# Substitutions in a nanobody against acylphosphatase

The target is acylphosphatase from Actinomycetes: MATLTSPAMGRGSASPPAACRRLATLPGVESKKVTVSGRVQGVYFRDTCRRMALAAGVRGWVRNRPDGTVQALFEGEPDAVEQMVAWAHTGPPQAAVSAVEVTSVPASDPVGFRVVG

The starting nanobody, numbered sequentially rather than by an antibody scheme: EVQLVESGGGVVQPGRSLRLSCAASGFIFSDSDMHWVRQAPGKGLEWIGNITIDGRSYYNPSLKSLVTISRDDSTNTLYLQMNSLRAEDTAIYYCARTEVRYGGDTTRYTTKSWGKGTLVTVSS

This is the structural model for those sequences.
């Protein structure tokens, strides 16, 4: 994260810890890998995720993992990516999400949004 | 002890608006992202939206133009404004707080606290 703060002494600004979590990392594009735990497979998670991502203009992919989790990459406009991350805390109605891990990753410029496993 | 208490529910006619409140105590409200979620009779949970500590809100696209989430950190209160209510909006409405752990570029969220909910019945 973190860019740069700012100017120096004239540039950086001290923000409260929680506010720093919300600062944009880089202009224009945000890329986050999300792992969702709980009863999240076999509940239309991937299909619902794809429909929501396409509606939000988010690129990336979603897949089931052998360990029972659902993993996704969300890349695009920061507000749209944050919408997808926020939704993932609840998931589709049939899901029971117990945890969400979110990792910032470098942009990879995926094409569209695909279900990949 | 964390407490989340929703209020403002009741019976309303279709087409009307309603504002729900969630009073929070027992944690630092200004450091918490907050969510609204609802459960219609016989259905699972449906995410309505959230509001972050910096005041940004994100919404379920199916409800976007119909709801607004706001927060007042000086009174530790979360709000849900709902407009143009329909019978299908009948549900128990819950506010929720997620616990968060930060670690480098990775953040882990677990949902730890829910209110008891407030019932909204949309009926003519």
């Amino acid at each position: 994260m973190a860019t740069l703060t700012s100017p120096a002494m004239g540039r950086g600004s001290a923000s409260p810890p929680a506010a720093c979590r919300r600062l944009a990392t880089l202009p224009g594009v945000e890329s986050k890998k999300v792992t969702v735990s709980g009863r999240v497979q076999g509940v239309y998670f991937r299909d619902t995720c794809r429909r929501m991502a396409l509606a939000a203009g988010v690129r990336g992919w979603v897949r089931n993992r052998p360990d029972g989790t659902v993993q996704a990459l969300f890349e695009g406009e920061p507000d749209a990516v944050e919408q997808m991350v926020a939704w993932a805390h609840t998931g589709p109605p049939q899901a029971a999400v117990s945890a969400v891990e979110v990792t910032s990753v470098p942009a990879s410029d995926p094409v569209g949004f695909r279900v990949v496993g | 002890e964390v407490q989340l208490v929703e209020s403002g529910g009741g019976v309303v006619q279709p087409g009307r608006s309603l504002r729900l409140s969630c009073a929070a105590s027992g944690f630092i409200f200004s450091d918490s992202d907050m969510h609204w979620v609802r459960q219609a009779p016989g259905k699972g949970l449906e995410w309505i939206g959230n509001i972050t500590i910096d005041g940004r809100s994100y919404y379920n696209p199916s409800l976007k133009s119909l709801v607004t989430i706001s927060r007042d950190d000086s009174t530790n209160t979360l709000y849900l404004q709902m407009n143009s209510l329909r019978a299908e909006d009948t549900a128990i409405y819950y506010c929720a707080r997620t616990e968060v752990r930060y670690g480098g570029d990775t953040t882990r969220y677990t949902t730890k606290s829910w209110g008891k909910g407030t019932l909204v019945t949309v009926s003519s």

All structures and binding effects here are computed, not measured.

## Candidate 1: D to Y at position 33

Is D to Y at position 33 worth synthesizing for tighter binding?

Prediction: No, it probably binds worse. Neither residue at this CDR1 position keeps a steady hold on the target, so the contacts do not explain the loss. The starting design remains the running best.

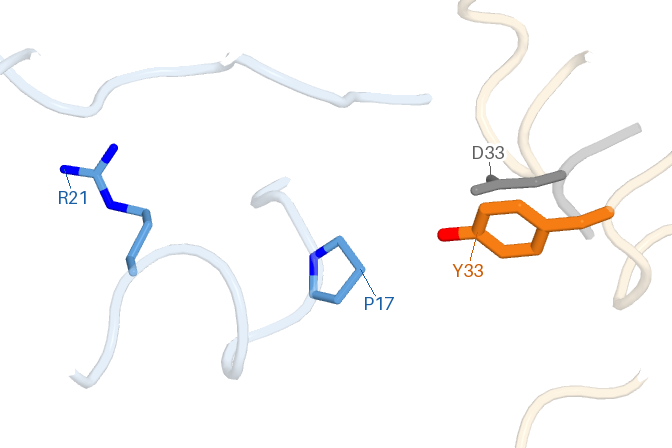
D to Y at position 33, with the old side chain gray, the new one orange, and target P17 and R21 blue. Dashes in these pictures mark polar contacts in a single prediction; only those that persist from model to model count as bonds in the text.

## Candidate 2: Y to W at position 109

What happens to binding with Y to W at position 109?

Prediction: It probably deteriorates sharply. In CDR3, Y109 rests against target H89, V100 and V102, and its backbone hydrogen-bonds to that of V100. Tryptophan yields no reliable model of the complex, perhaps because its larger ring fits poorly between the target's helix and strand.

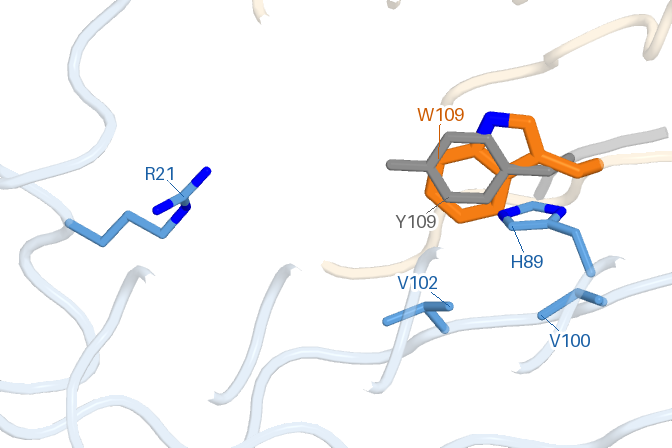
Y to W at position 109, with target R21, H89, V100 and V102.

## Candidate 3: D to V at position 105, T to I at position 107

Do D to V at position 105 and T to I at position 107 weaken the binder?

Prediction: No, it looks equivalent, and neither is kept. CDR3 position 105 trades a backbone hydrogen bond with target S104 for packing against target T103. Position 107 retains its backbone bond to target V102, an interaction that needs no particular side chain.

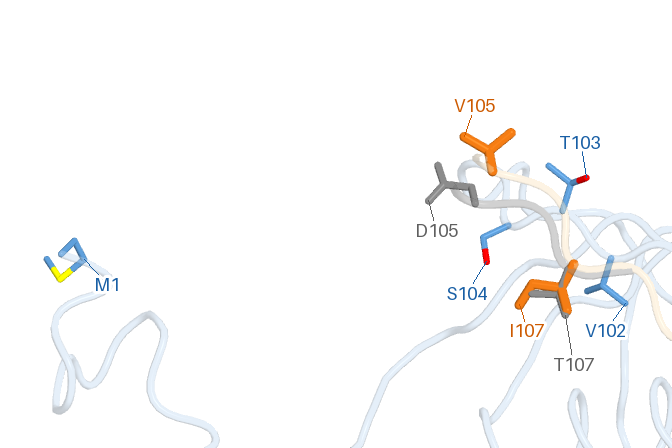
D to V at position 105 and T to I at position 107, with target V102, T103 and S104.

## Candidate 4: Y to S at position 58, Y to T at position 109

With Y to S at position 58 and Y to T at position 109, is the binder stronger or weaker than the running best?

Prediction: Far weaker, with no dependable binding arrangement. CDR2's Y58 normally lies against target helix residues D79, E82 and Q83, while binder Y109 spans helix and strand. Removing both rings plausibly costs much packing, but their effects cannot be separated.

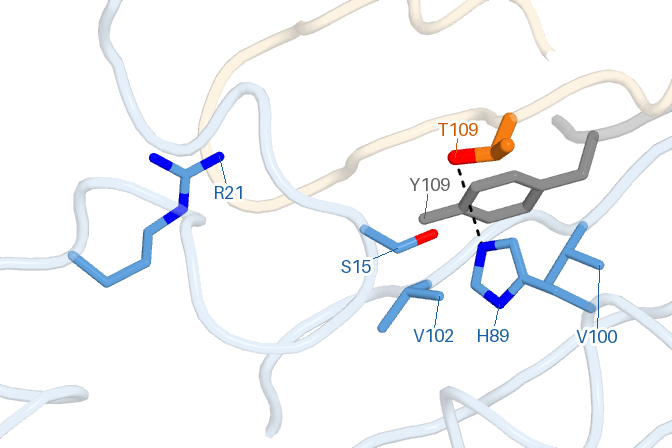
Y to T at position 109, with target H89, V100 and V102.

## Candidate 5: Y to R at position 58

Would Y to R at position 58 be worth making for a tighter grip?

Prediction: No, it probably binds much worse. Arginine might seem suited to the target's acidic D79 and E82, yet this candidate cannot be placed with confidence. The tyrosine's flat ring may supply packing against the helix that a flexible, charged chain cannot replace.

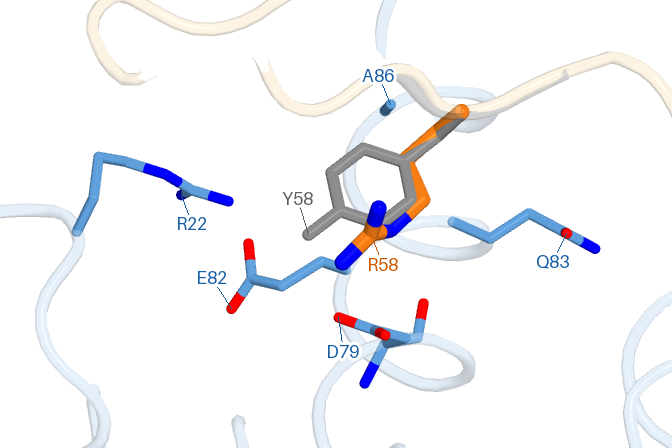
Y to R at position 58, laid onto the earlier design's pose, with target D79, E82, Q83 and A86.

## Candidate 6: D to Q at position 54, Y to S at position 109

How does binding respond to D to Q at position 54 with Y to S at position 109?

Prediction: It probably stays level, and the pair is not kept. CDR2 position 54 has no lasting target contact either way. Binder S109 loses the packing against target V100 and V102 but keeps the backbone bond to V100, and it both touches and hydrogen-bonds to target H89. That new bond may offset the missing ring, although the serine is not tested alone.

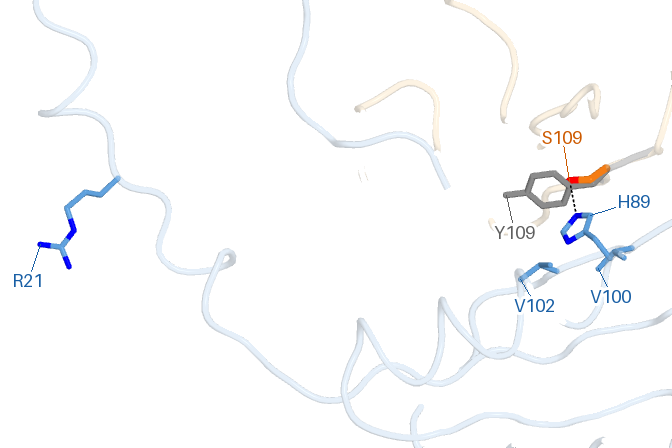
Y to S at position 109, with target H89, V100 and V102.

## Candidate 7: I to V at position 53

Might I to V at position 53 make this a weaker binder?

Prediction: Not weaker, just equivalent. The nanobody sits somewhat differently, but this CDR2 position has no stable target contact before or after losing a methyl group. The starting design still leads.

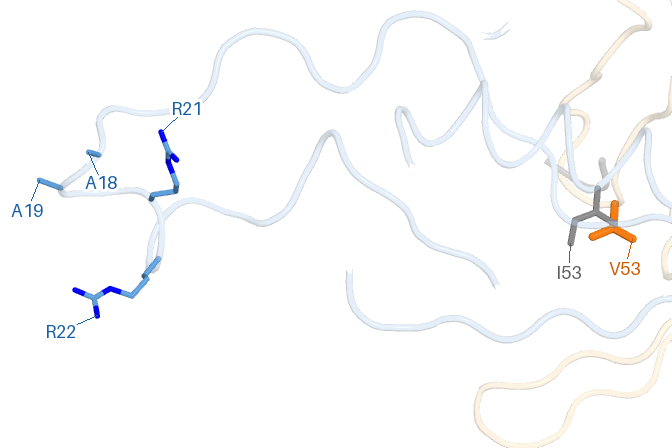
I to V at position 53, with target A18, A19, R21 and R22.

## Candidate 8: D to A at position 105

Does D to A at position 105 give a stronger or weaker binder than the running best?

Prediction: Stronger, and it becomes the running best. Binder D105 has a backbone hydrogen bond with target S104, whereas A105 only grazes target V102, T103 and S104. These contacts do not explain the gain. Shedding a charge that prefers water may help, although valine, in a paired substitution, brings no net benefit.

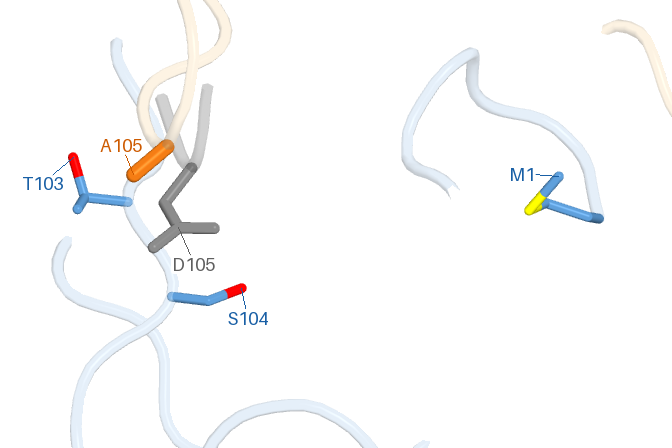
D to A at position 105, with target M1, T103 and S104.

## Candidate 9: A to D at position 105, T to I at position 111

Is A to D at position 105 with T to I at position 111 worth synthesizing?

Prediction: No, it probably binds worse. Binder position 105 only brushes the target strand with either residue. In CDR3, I111 settles against target H89, which T111 only skims, while binder T110 loses its packing with target A99. Either substitution could be responsible.

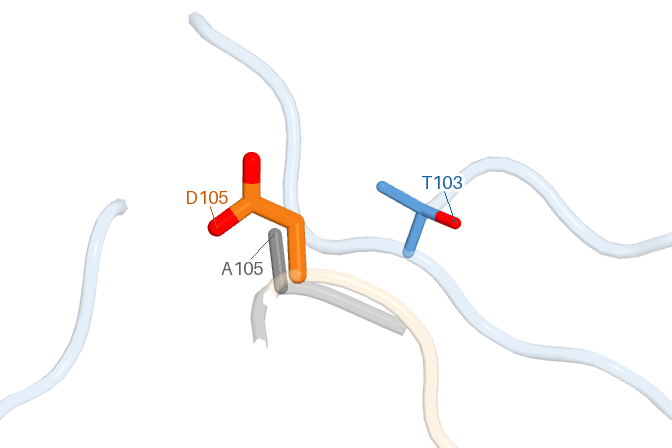
A to D at position 105, with target T103.

## Candidate 10: T to I at position 111

What happens when the running best carries T to I at position 111 alone?

Prediction: Binding probably deteriorates, so T111 stays. Isoleucine turns faint contacts into packing against target H89 and a backbone hydrogen bond with target S98. However, the nanobody shifts and its T110 again leaves target A99. The rearrangement may cost more than the new contacts repay.

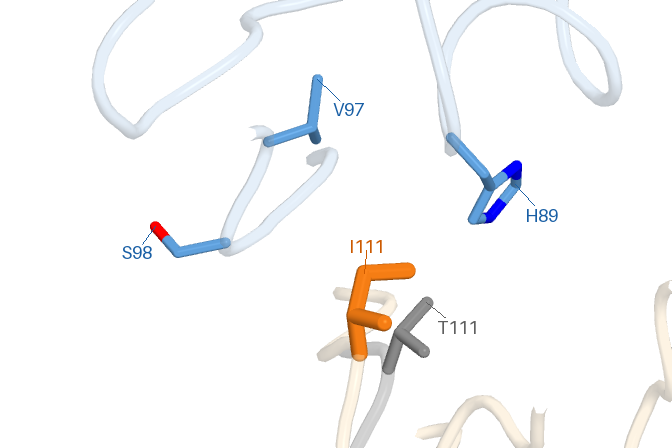
T to I at position 111, with target H89, V97 and S98.

## Candidate 11: T to V at position 98, Y to R at position 102

Do T to V at position 98 and Y to R at position 102 make the binder weaker?

Prediction: Stronger, in fact, and both CDR3 substitutions join the running best. Binder position 98 still meets target H89, now with a methyl in place of a hydroxyl. Binder Y102 grazes target A2, while R102 has no regular partner.

Elsewhere, backbone hydrogen bonds form between binder L45 and target P93, and between binder T111 and target S98. Binder P61 and T110 lose their packing with target M52 and A99, respectively. The nanobody may be better seated, but neither substitution can take sole credit.

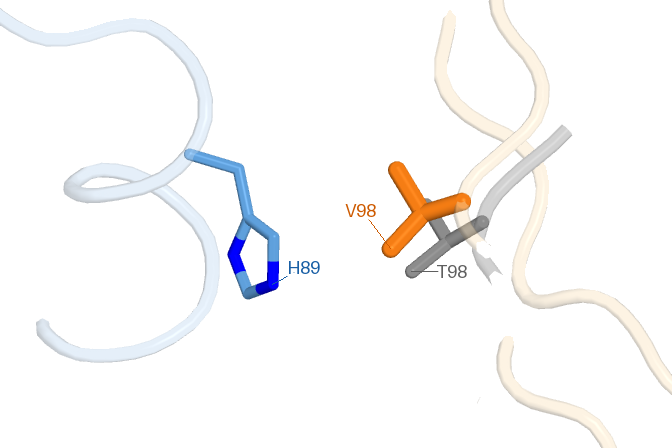
T to V at position 98, with target H89.

## Candidate 12: R to Y at position 108

Is the candidate with R to Y at position 108 stronger or weaker than the running best?

Prediction: Neither, about on par, so R108 stays. This CDR3 arginine forms a salt bridge with target E101, and tyrosine leans on the same glutamate. Packing apparently can stand in for the charge pair.

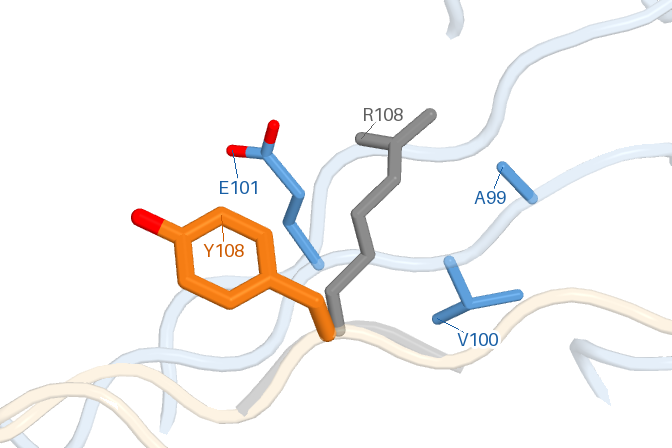
R to Y at position 108, with target A99, V100 and E101.

## Candidate 13: Y to I at position 59

If the goal is tighter binding, is Y to I at position 59 worth making?

Prediction: No, it probably binds worse. Either residue only skims target Q83, so the contacts offer no explanation. The ring might instead help support CDR2's shape.

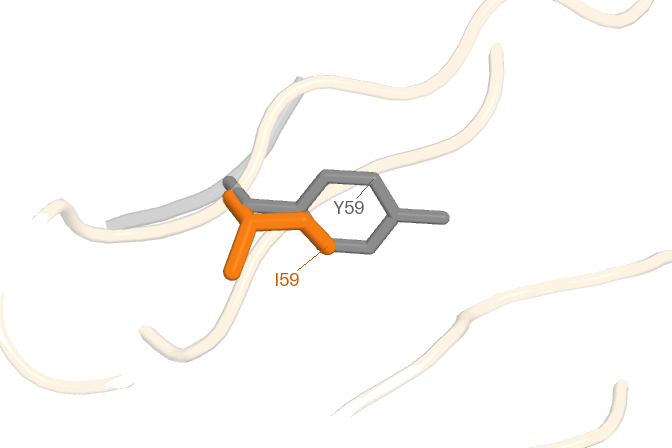
Y to I at position 59, with no target residue near enough to draw.

## Candidate 14: T to V at position 106, Y to G at position 109

What becomes of binding with T to V at position 106 and Y to G at position 109?

Prediction: It probably deteriorates greatly. Valine lacks the hydroxyl of CDR3's T106, and both the hydrogen bond to target T103 and the packing against target E101 disappear. Binder G109 keeps the backbone bond to target V100 but has no side chain to lay against H89, V100 or V102. Both losses may contribute.

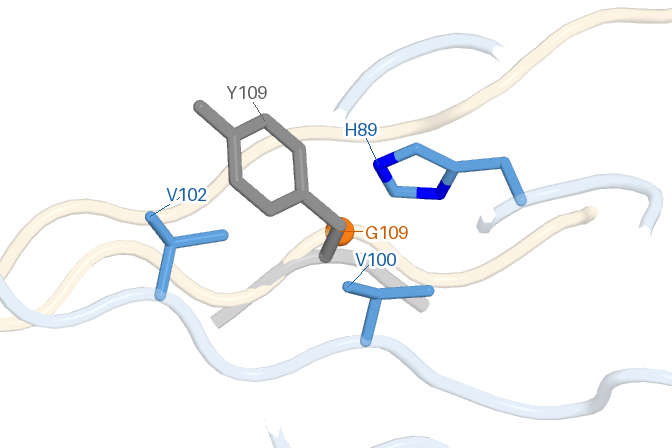
Y to G at position 109, with target H89, V100 and V102.

## Candidate 15: Y to L at position 109

Would Y to L at position 109 weaken the binder?

Prediction: Yes, by a wide margin. Leucine keeps the backbone bond and still touches target H89 and V100, but misses V102. It offers neither tyrosine's ring nor serine's hydrogen bond to H89, suggesting that hydrophobic bulk alone is insufficient.

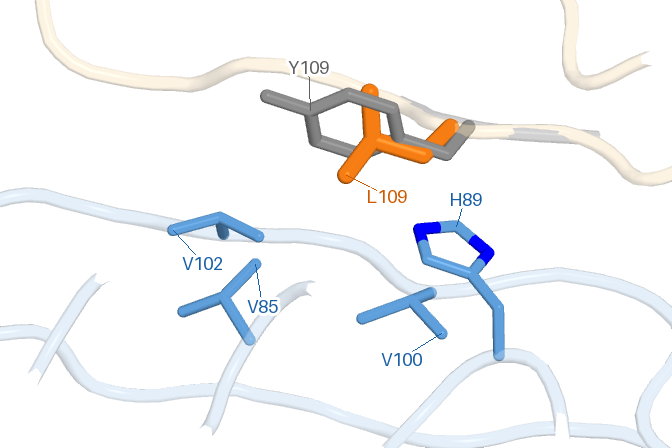
Y to L at position 109, with target V85, H89, V100 and V102.

## Candidate 16: T to I at position 111

With binder V98 and R102 in place, does T to I at position 111 make binding stronger or weaker?

Prediction: Stronger, and it is kept. Binder I111 retains the backbone hydrogen bond with target S98 and adds packing against target V97 and S98. In candidate 10, the same substitution meets target H89 and moves the nanobody. Here the backbone bond already exists and binder T110 has already left target A99, so isoleucine may add nonpolar contact with little disruption.

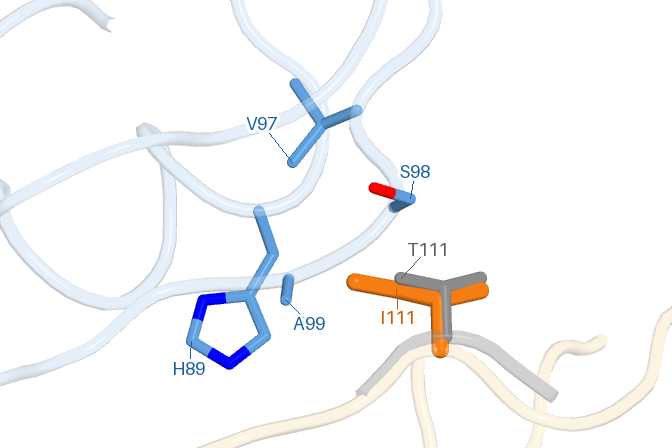
T to I at position 111, with target H89, V97, S98 and A99.

## The overall best

Candidate 16 is the overall best: EVQLVESGGGVVQPGRSLRLSCAASGFIFSDSDMHWVRQAPGKGLEWIGNITIDGRSYYNPSLKSLVTISRDDSTNTLYLQMNSLRAEDTAIYYCARVEVRRGGATTRYTIKSWGKGTLVTVSS

It carries T to V at position 98, Y to R at position 102, D to A at position 105 and T to I at position 111. It is predicted to bind far better than the start, with a confidently modelled interface.

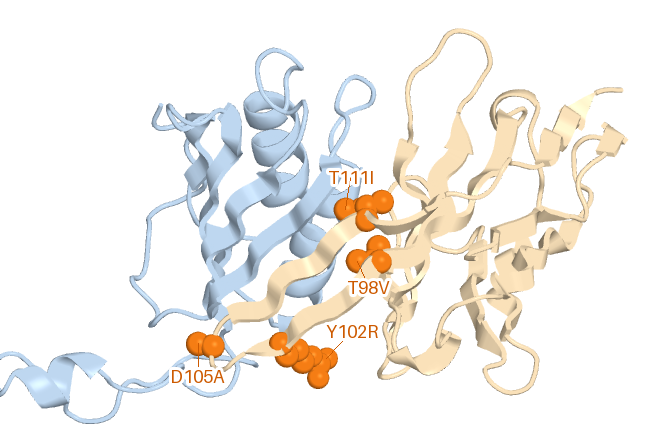
The final complex, with the target pale blue, the binder pale orange, and side chains that differ from the start as orange spheres.

## What this target wants from a binder

The predictions favor a CDR3 that runs along the target's strand, with binder A105, T107, Y109 and I111 bonding backbone to backbone with target S104, V102, V100 and S98, respectively. Binder T106 adds a hydrogen bond to target T103, and either arginine or tyrosine at 108 suits target E101. Alanine is favored over aspartate at binder position 105, and isoleucine at 111 is favored only once V98 and R102 are present.

The target's helix is covered by the binder's aromatic H35, W47 and Y58, helped by nonpolar P61 and V98, while framework L45 bonds to the backbone of target P93. Binder Y109 links helix and strand. Of its replacements, only serine, alongside Q54, holds predicted binding level.

The predictions disfavor tryptophan or leucine at binder position 109, arginine at 58, isoleucine at 59 and tyrosine at 33. They also disfavor shrinking Y109 while removing the ring at 58 or the hydroxyl at 106.